Interviewer: A tyrosine, with a valine on one side and a glutamate on the other, stands out on this site of Antigen 84 from Pseudoclavibacter. The binder is a minibinder of 71 residues. Here are the two starting sequences.

Target: MRHRRFNVRSEDVRTKRFNALKFDGCYDVREVDQFLDQAAAALEGHENGEPDQAQIVTAHEVEAVKFTSRVYERGYSAQEVDVFLEELATALGSYESETGAEGVADA
Starting binder: SDQEIIRGYKEELDFYVSRMDYLLANGVAEDEPEYQAVESKFLVVREEFKKWLTEYYYRRRQKKARGEPDQ

Folding the sequences together gives this model.
């Protein structure tokens, strides 16, 4: 099997579209959009070498984010969002590992 | 189990939706008390399920992030 690398970029986040559903488990559209705007900015920071911007959202924050569920209401498919969050956390985590030596001095 | 809880909520909500649809099909308007009584029950249960699902999806993502098997 070929090893697959995730390479989600800020543009991929900004252009990502989710199905809007009524009867499946869904997340609040506004909450998802607002969080992903911040995540795209963080990825852009990594891509451009801007450390203050890159720190806006971390991989841990992506794993820890909590969205309000929608039931019998329009919302983004929770399954599709969760799959994308995993990809996003992987991409952010990869950048963070590349810079992990930066935290060595604080003992 | 979590799946039994989800099924129970879905069944109850589907029942209220079917009741509201039946009332509309039989000429009961949305502003009449009979319709509003069913709608009130639907809204209460829907809010309960939304709160429960919010915690459920969060727990599920935390388990996956820790690498725990889905059971």
């Amino acid at each position: 099997m070929r090893h697959r690398r995730f390479n989600v970029r800020s543009e991929d986040v900004r252009t990502k579209r989710f199905n809007a559903l009524k009867f499946d488990g869904c997340y609040d559209v506004r909450e998802v959009d607002q969080f992903l705007d911040q995540a795209a900015a963080a990825l852009e920071g990594h891509e451009n070498g801007e450390p203050d911007q890159a720190q806006i959202v971390t991989a841990h924050e992506v794993e820890a984010v909590k969205f309000t569920s929608r039931v019998y209401e329009r919302g983004y498919s929770a399954q599709e969002v969760d799959v994308f969050l995993e990809e996003l956390a992987t991409a952010l985590g990869s950048y963070e590992s590349e810079t992990g030596a930066e935290g060595v001095a604080d003992a | 189990s979590d799946q039994e809880i989800i099924r129970g909520y879905k069944e109850e909500l589907d029942f209220y939706v079917s009741r509201m649809d039946y009332l509309l099909a039989n000429g009961v308007a949305e502003d009449e008390p009979e319709y509003q009584a069913v709608e009130s029950k639907f809204l209460v249960v829907r809010e309960e399920f939304k709160k429960w699902l919010t915690e459920y999806y969060y727990r599920r993502r935390q388990k996956k992030a820790r690498g725990e098997p889905d059971q």

What meets that tyrosine?

Designer: It is the target's Tyr72, and the binder's Leu13, Val17 and Phe42 all pack against it. Leu13 and Val17 sit on helix 1, Phe42 on helix 2. Helix 2 does most of the remaining work. Its Arg46 pairs with the target's Glu73, Thr54 hydrogen-bonds to Ser69, Tyr57 packs on Gly25, Tyr27 and Ala78, and Arg61 pairs with Asp82. Every structure and every binding effect we discuss comes from a computer prediction, not from a laboratory measurement.

Interviewer: The first candidate carries R46K and Y57R, both on helix 2. Do these edits improve binding, or are they a liability?

Designer: Together they're a predicted liability, so the baseline stays as it is. Lys46 keeps the salt bridge to the target's Glu73 but loses Arg46's hydrogen bond to the backbone of Tyr72. Arg57 still packs where Tyr57 did, and it gains hydrogen bonds to Ser69 and to the backbone of Asp24 and Cys26. Those gains evidently don't pay. One possible reason is the loss of an aromatic ring at 57, but the pair can't separate the two edits.

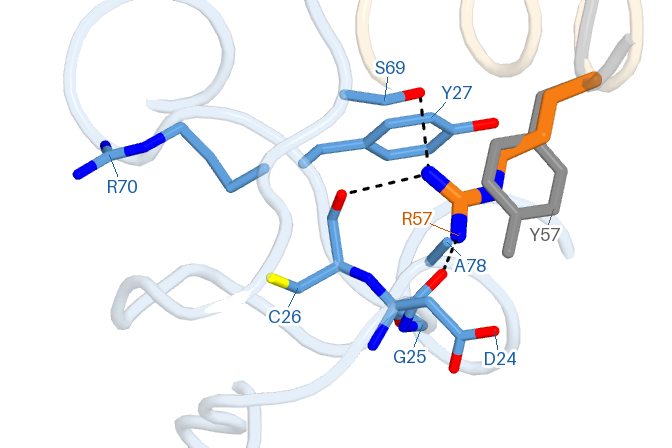
Y57R beside the target's Asp24, Gly25, Cys26, Tyr27, Ser69, Arg70 and Ala78, with the old side chain gray, the new one orange and the target blue. These views use one predicted model apiece and draw its polar contacts as dashes; the text follows the consensus of the predictions, so the two can differ.

Interviewer: F49Y is next, in the middle of helix 2. Does it make the binder–target association less stable?

Designer: No, the association is predicted to become more stable, and F49Y joins the baseline. Phe49 packs only on the target's Val71. Tyr49 keeps that contact, and also packs on Asp24 and hydrogen-bonds to it. The likely reason is that the added hydroxyl gives a polar neighbor something to bond with while the ring stays greasy enough for valine. Arg60's salt bridge to Asp82 drops out of this model, yet the candidate still comes out ahead.

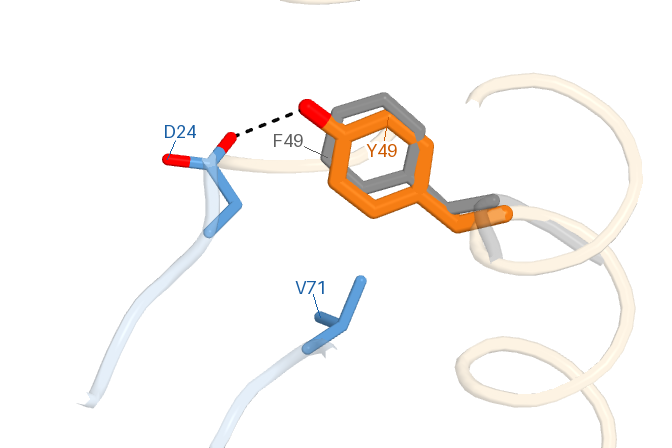
F49Y beside the target's Asp24 and Val71.

Interviewer: Now four edits on helix 2 at once: L53F, E55Q, Y58Q and R61A. What is the net effect on binding when the baseline is altered this way?

Designer: A large net loss in predicted binding, so the baseline is unchanged. In the baseline, Leu53 only grazes the target, Glu55 pairs with Lys66, and Tyr58 packs on Ala64 and Lys66. Arg61 pairs with Asp82, packs on Val65 and Leu85, and hydrogen-bonds to the backbone of Val65. The variant has no reliable predicted placement, so its new contacts can't be read. E55Q and R61A each remove a charge that had an opposite partner, which probably hurts, but the blame can't be divided among the four.

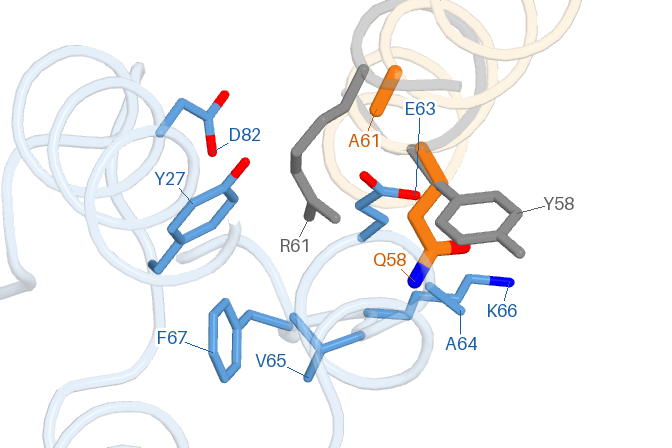
R61A and Y58Q, laid onto the earlier design's pose, near the target's Tyr27, Glu63, Ala64, Val65, Lys66, Phe67 and Asp82.

Interviewer: W52F changes a helix 2 residue that has no steady contact with the target. Can I order it without worrying about losing binding?

Designer: Yes, binding should improve, going by the prediction, and W52F enters the baseline. Neither Trp52 nor Phe52 holds a steady contact with the target. The one gain is elsewhere, where the binder's Tyr58 now also packs on Val65. Any benefit from the smaller ring is therefore indirect, and the contacts don't show how it arises.

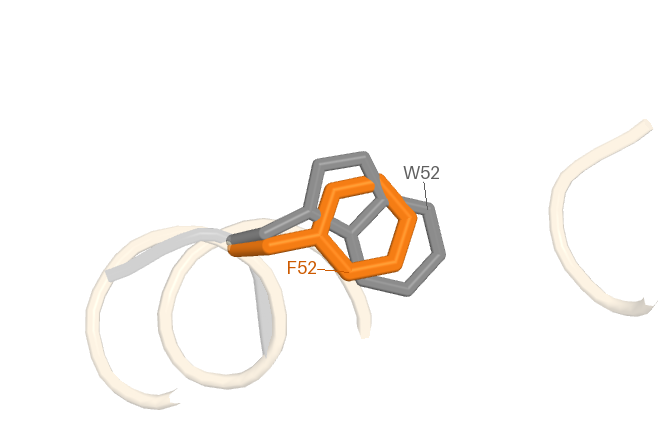
W52F, with the old binder laid onto the new pose; no target residue is close enough to be drawn.

Interviewer: On helix 1 there's K10L. Does that improve binding, or is it a liability?

Designer: It's a serious liability in the prediction, and the baseline keeps Lys10. That lysine forms a salt bridge with the target's Asp24, while Leu10 makes no steady contact at all. The simplest inference is that an acidic partner loses its positive charge and leucine offers nothing in return. This edit is tested alone, so the loss belongs to it.

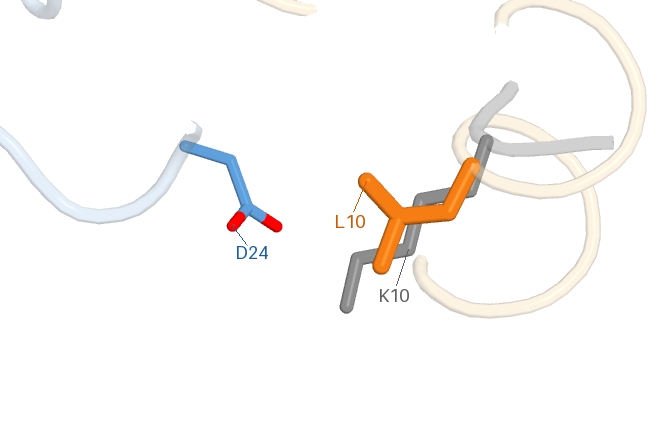
K10L near the target's Asp24.

Interviewer: The next candidate combines Y9F on helix 1 with K50I on helix 2. Do they make the association less stable?

Designer: No, the model expects a more stable association, and both edits are carried forward. Residue 9 has no steady contact before or after. Lys50 packs on the target's Val71 and pairs with Glu73; Ile50 gives up the salt bridge and keeps the packing. Isoleucine plausibly suits valine better, and it also removes a positive charge that sat close to the target's Arg70 in the starting design. Leu53 gains a hydrogen bond from its backbone to Ser69. The two edits aren't tested apart.

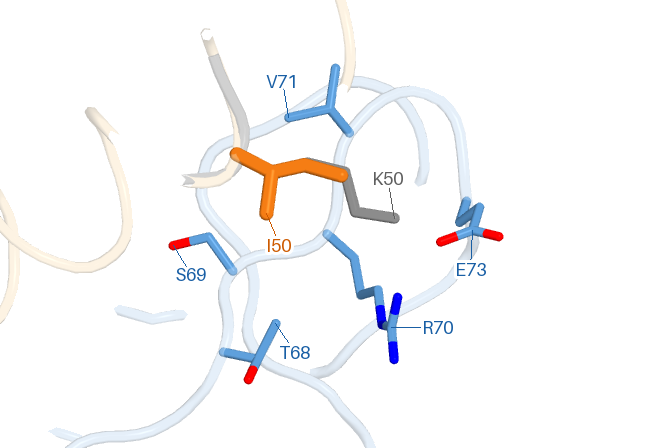
K50I among the target's Thr68, Ser69, Arg70, Val71 and Glu73.

Interviewer: Y57R comes back, this time with R46Q. What is the net effect on binding?

Designer: A large net loss, as predicted, and neither edit is kept. Before the change, Arg46 packs on the target's Val71 and pairs with Glu73, and Tyr57 packs on Gly25, Tyr27 and Ala78. Afterwards the model can't place the binder with any certainty. Glutamine carries no charge to offer Glu73, which may add to the harm, but Y57R is present here as well.

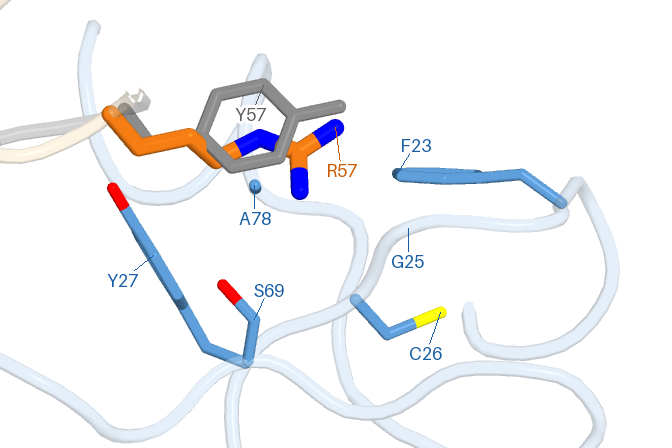
Y57R near the target's Phe23, Gly25, Cys26, Tyr27, Ser69 and Ala78.

Interviewer: D31S sits in a loop of the binder. Can I order it without worrying about losing binding?

Designer: Yes, binding should hold steady by this prediction. The baseline keeps Asp31, since the edit brings no gain. Neither aspartate nor serine has a steady contact with the target, which fits a neutral result.

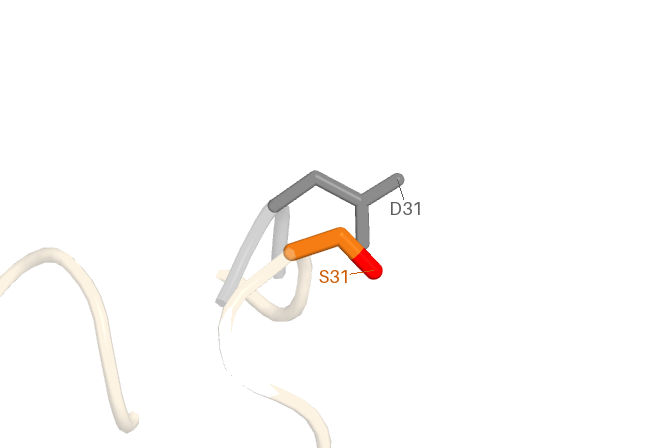
D31S, with no target residue close enough to be drawn.

Interviewer: Here is another group of four: D14A on helix 1, with Q62L, K63R and K64R near the end of helix 2. Do they improve binding, or are they a liability?

Designer: As a set they improve predicted binding, and all four enter the baseline. Residue 14 has only a light touch on the target's Tyr72 either way, and residue 63 has no steady contact. Leu62 gives up Gln62's hydrogen bond to the backbone of Glu63 and just brushes Glu63 and Ala64. Arg64 keeps the salt bridge to Glu86. Elsewhere, Ala65 now packs on Glu63, while Lys10 loses its salt bridge to Asp24. These mixed changes don't explain the gain, or say which edit earns it.

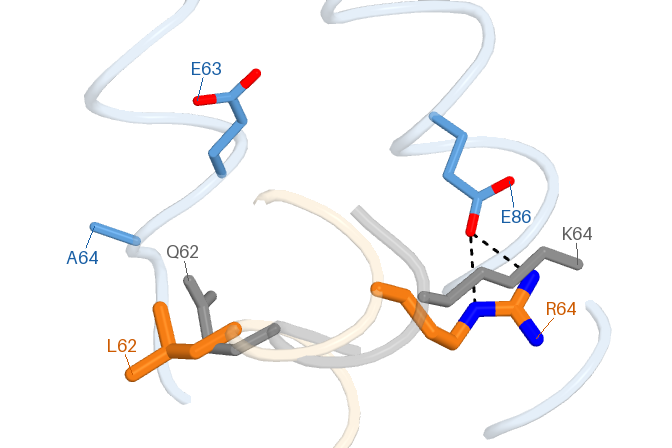
Q62L and K64R beside the target's Glu63, Ala64 and Glu86.

Interviewer: Four more on helix 2: F42R, T54A, E55I and R64Y. Do they make the association less stable?

Designer: Yes, the association is predicted to become much less stable, and the baseline stands. Phe42 packs on the target's Tyr72, Thr54 packs on Lys66 and hydrogen-bonds to Ser69, Glu55 pairs with Lys66, and Arg64 pairs with Glu86. The variant has no dependable pose to compare with these. The set replaces an aromatic side chain and two charged ones that all have partners, a likely source of trouble, but no single edit can be singled out.

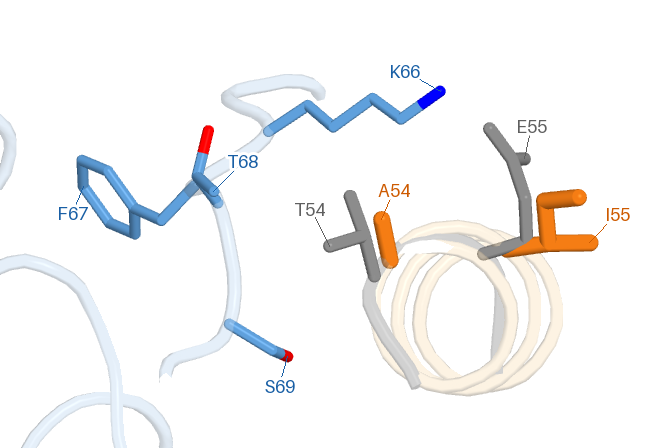
T54A and E55I, laid onto the earlier design's pose, near the target's Lys66, Phe67, Thr68 and Ser69.

Interviewer: Y57S tests that helix 2 tyrosine on its own. What is the net effect on binding?

Designer: A net loss in predicted binding, so Tyr57 stays in the baseline. The tyrosine packs on the target's Gly25, Tyr27 and Ala78, whereas Ser57 reaches only Tyr27. Serine is probably too small to cover the same surface. Arg61 also loses its hydrogen bond to the backbone of Val62.

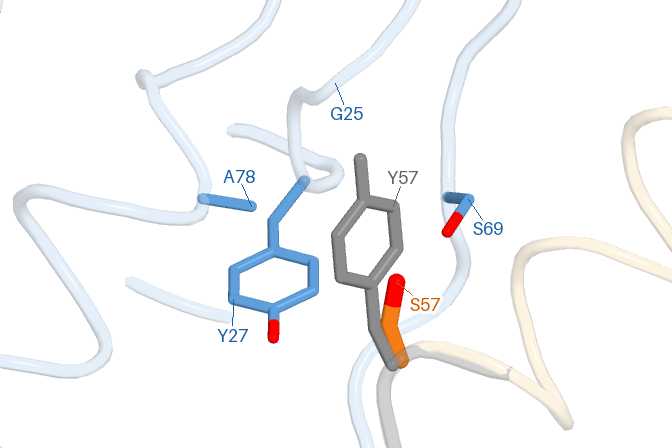
Y57S near the target's Gly25, Tyr27, Ser69 and Ala78.

Interviewer: The next candidate has K10R and A14T on helix 1, plus E55A and Y58L on helix 2. Can I order it without worrying about losing binding?

Designer: No, binding likely drops, according to the model, and none of the four is kept. Arg10 does form a salt bridge with the target's Asp24, which Lys10 now only grazes, and residue 14 hardly changes. On helix 2, Ala55 loses the salt bridge to Lys66, and Leu58 keeps Ala64 and Lys66 but loses Val65. The helix 2 losses probably outweigh the new charge pair, though the edits aren't separated.

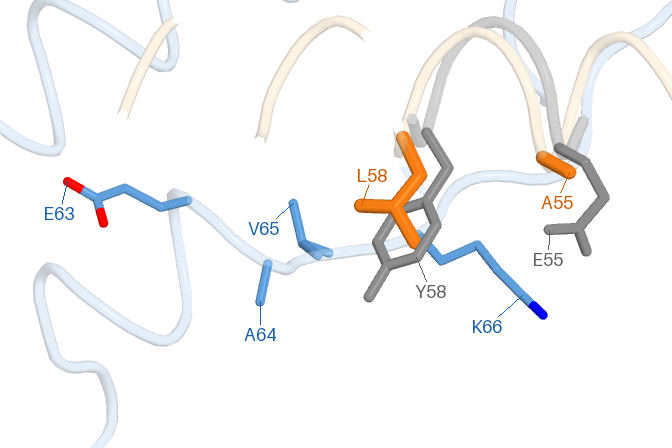
Y58L and E55A near the target's Glu63, Ala64, Val65 and Lys66.

Interviewer: Y57F takes only the hydroxyl off Tyr57. Does it improve binding, or is it a liability?

Designer: Neither; it's predicted to be neutral, and the baseline keeps its tyrosine. Phe57 packs on the same target residues, Gly25, Tyr27 and Ala78. The inference is that the ring matters here and the hydroxyl doesn't.

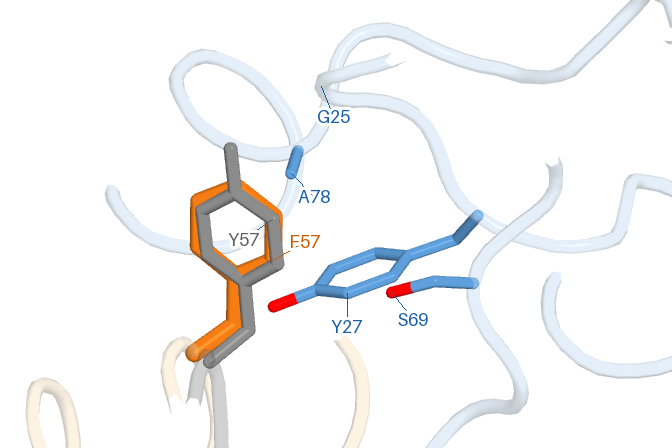
Y57F beside the target's Gly25, Tyr27, Ser69 and Ala78.

Interviewer: Back on helix 1, the pair is K10M and A14E. Do they make the association less stable?

Designer: Yes, the association is expected to become less stable, and the baseline is unchanged. Met10 packs on the target's Asp24, where Lys10 only grazes it, and Glu14 touches Tyr72 as lightly as Ala14 does. So the contacts alone don't account for the loss. Losing a positive charge near Asp24 and adding a negative one on the same helix may contribute.

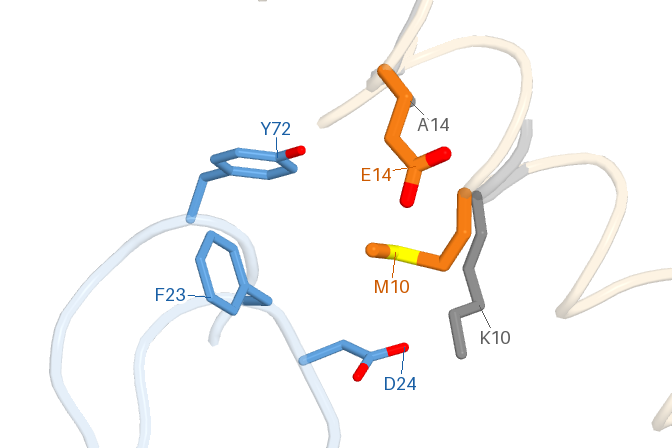
K10M and A14E near the target's Phe23, Asp24 and Tyr72.

Interviewer: L62Q and R64K restore the starting residues at two helix 2 positions. What is the net effect on binding?

Designer: No net effect in the prediction, so the baseline keeps Leu62 and Arg64. Gln62 regains the hydrogen bond to the backbone of the target's Glu63, and Lys64 still pairs with Glu86. Arg61, however, loses its hydrogen bonds to the backbone of Val62 and Glu63 and its packing on Val65. Those shifts may offset one another.

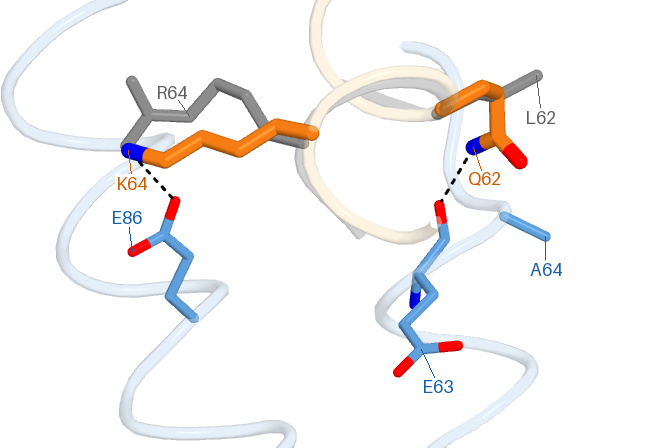
L62Q and R64K beside the target's Glu63, Ala64 and Glu86.

Interviewer: And Y49N with Y58Q, both on helix 2. Can I order that candidate without worrying about losing binding?

Designer: No, binding likely drops sharply, on this prediction, and both tyrosines remain. Asn49 still packs on the target's Val71 but loses both its packing on Asp24 and its hydrogen bond there. Gln58 gains a hydrogen bond to the backbone of Ala64 and keeps Lys66, but no longer packs on Ala64 or Val65. Two aromatic rings go at once, which is the likely problem, though their shares are unknown.

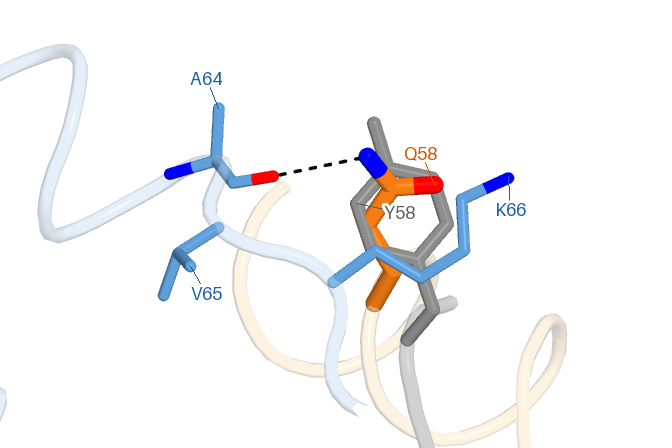
Y58Q near the target's Ala64, Val65 and Lys66.

Interviewer: So which design ends up as the overall best?

Designer: The one carrying Y9F, D14A, F49Y, K50I, W52F, Q62L, K63R and K64R. It is predicted to bind far better than the starting design, and its modelled interface is confident.

Final binder: SDQEIIRGFKEELAFYVSRMDYLLANGVAEDEPEYQAVESKFLVVREEYIKFLTEYYYRRRLRRARGEPDQ

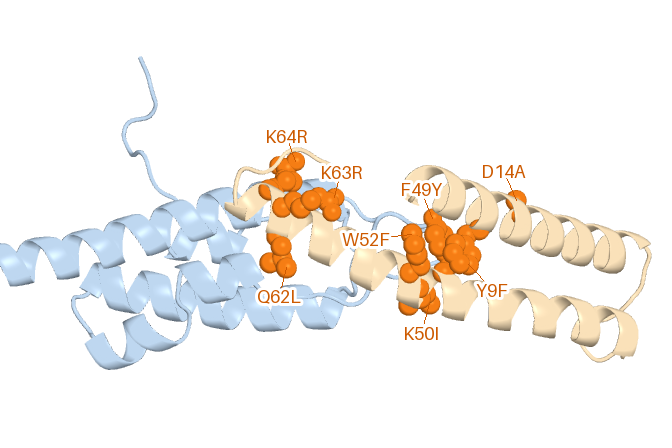
The whole final complex, target pale blue and binder pale orange, with the side chains that differ from the start as orange spheres.

Interviewer: What does this target want from a binder?

Designer: The predictions favor a greasy patch framed by well-matched charges. Leu13, Val17 and Phe42 cover the target's Tyr72; only Phe42 is ever changed, and only within a losing group. Position 49 favors tyrosine, which serves both Val71 and Asp24. Position 50 seems to favor isoleucine against Val71, though that edit arrives with Y9F.

Position 57 needs an aromatic ring: phenylalanine matches tyrosine, serine is worse, and arginine loses both times, always alongside a change at 46. Tyr58 looks worth keeping too, since glutamine and leucine appear only in losing groups.

For charge, keep Lys10 near Asp24, because leucine alone costs a great deal. Arg46, Glu55 and Arg61 face Glu73, Lys66 and Asp82, and every group that replaces one of them loses, though none is tested alone. At 64, lysine and arginine both pair with Glu86 and look interchangeable. Thr54, which bonds to Ser69, is also best left alone, with the same doubt.

What to avoid, then, is stripping a charge from a paired position or shrinking the ring at 57. A new hydrogen bond isn't proof of progress either: Y57R gains several and its candidate still falls behind. And W52F is a reminder that a residue without steady target contact can still matter, for reasons the contacts don't reveal.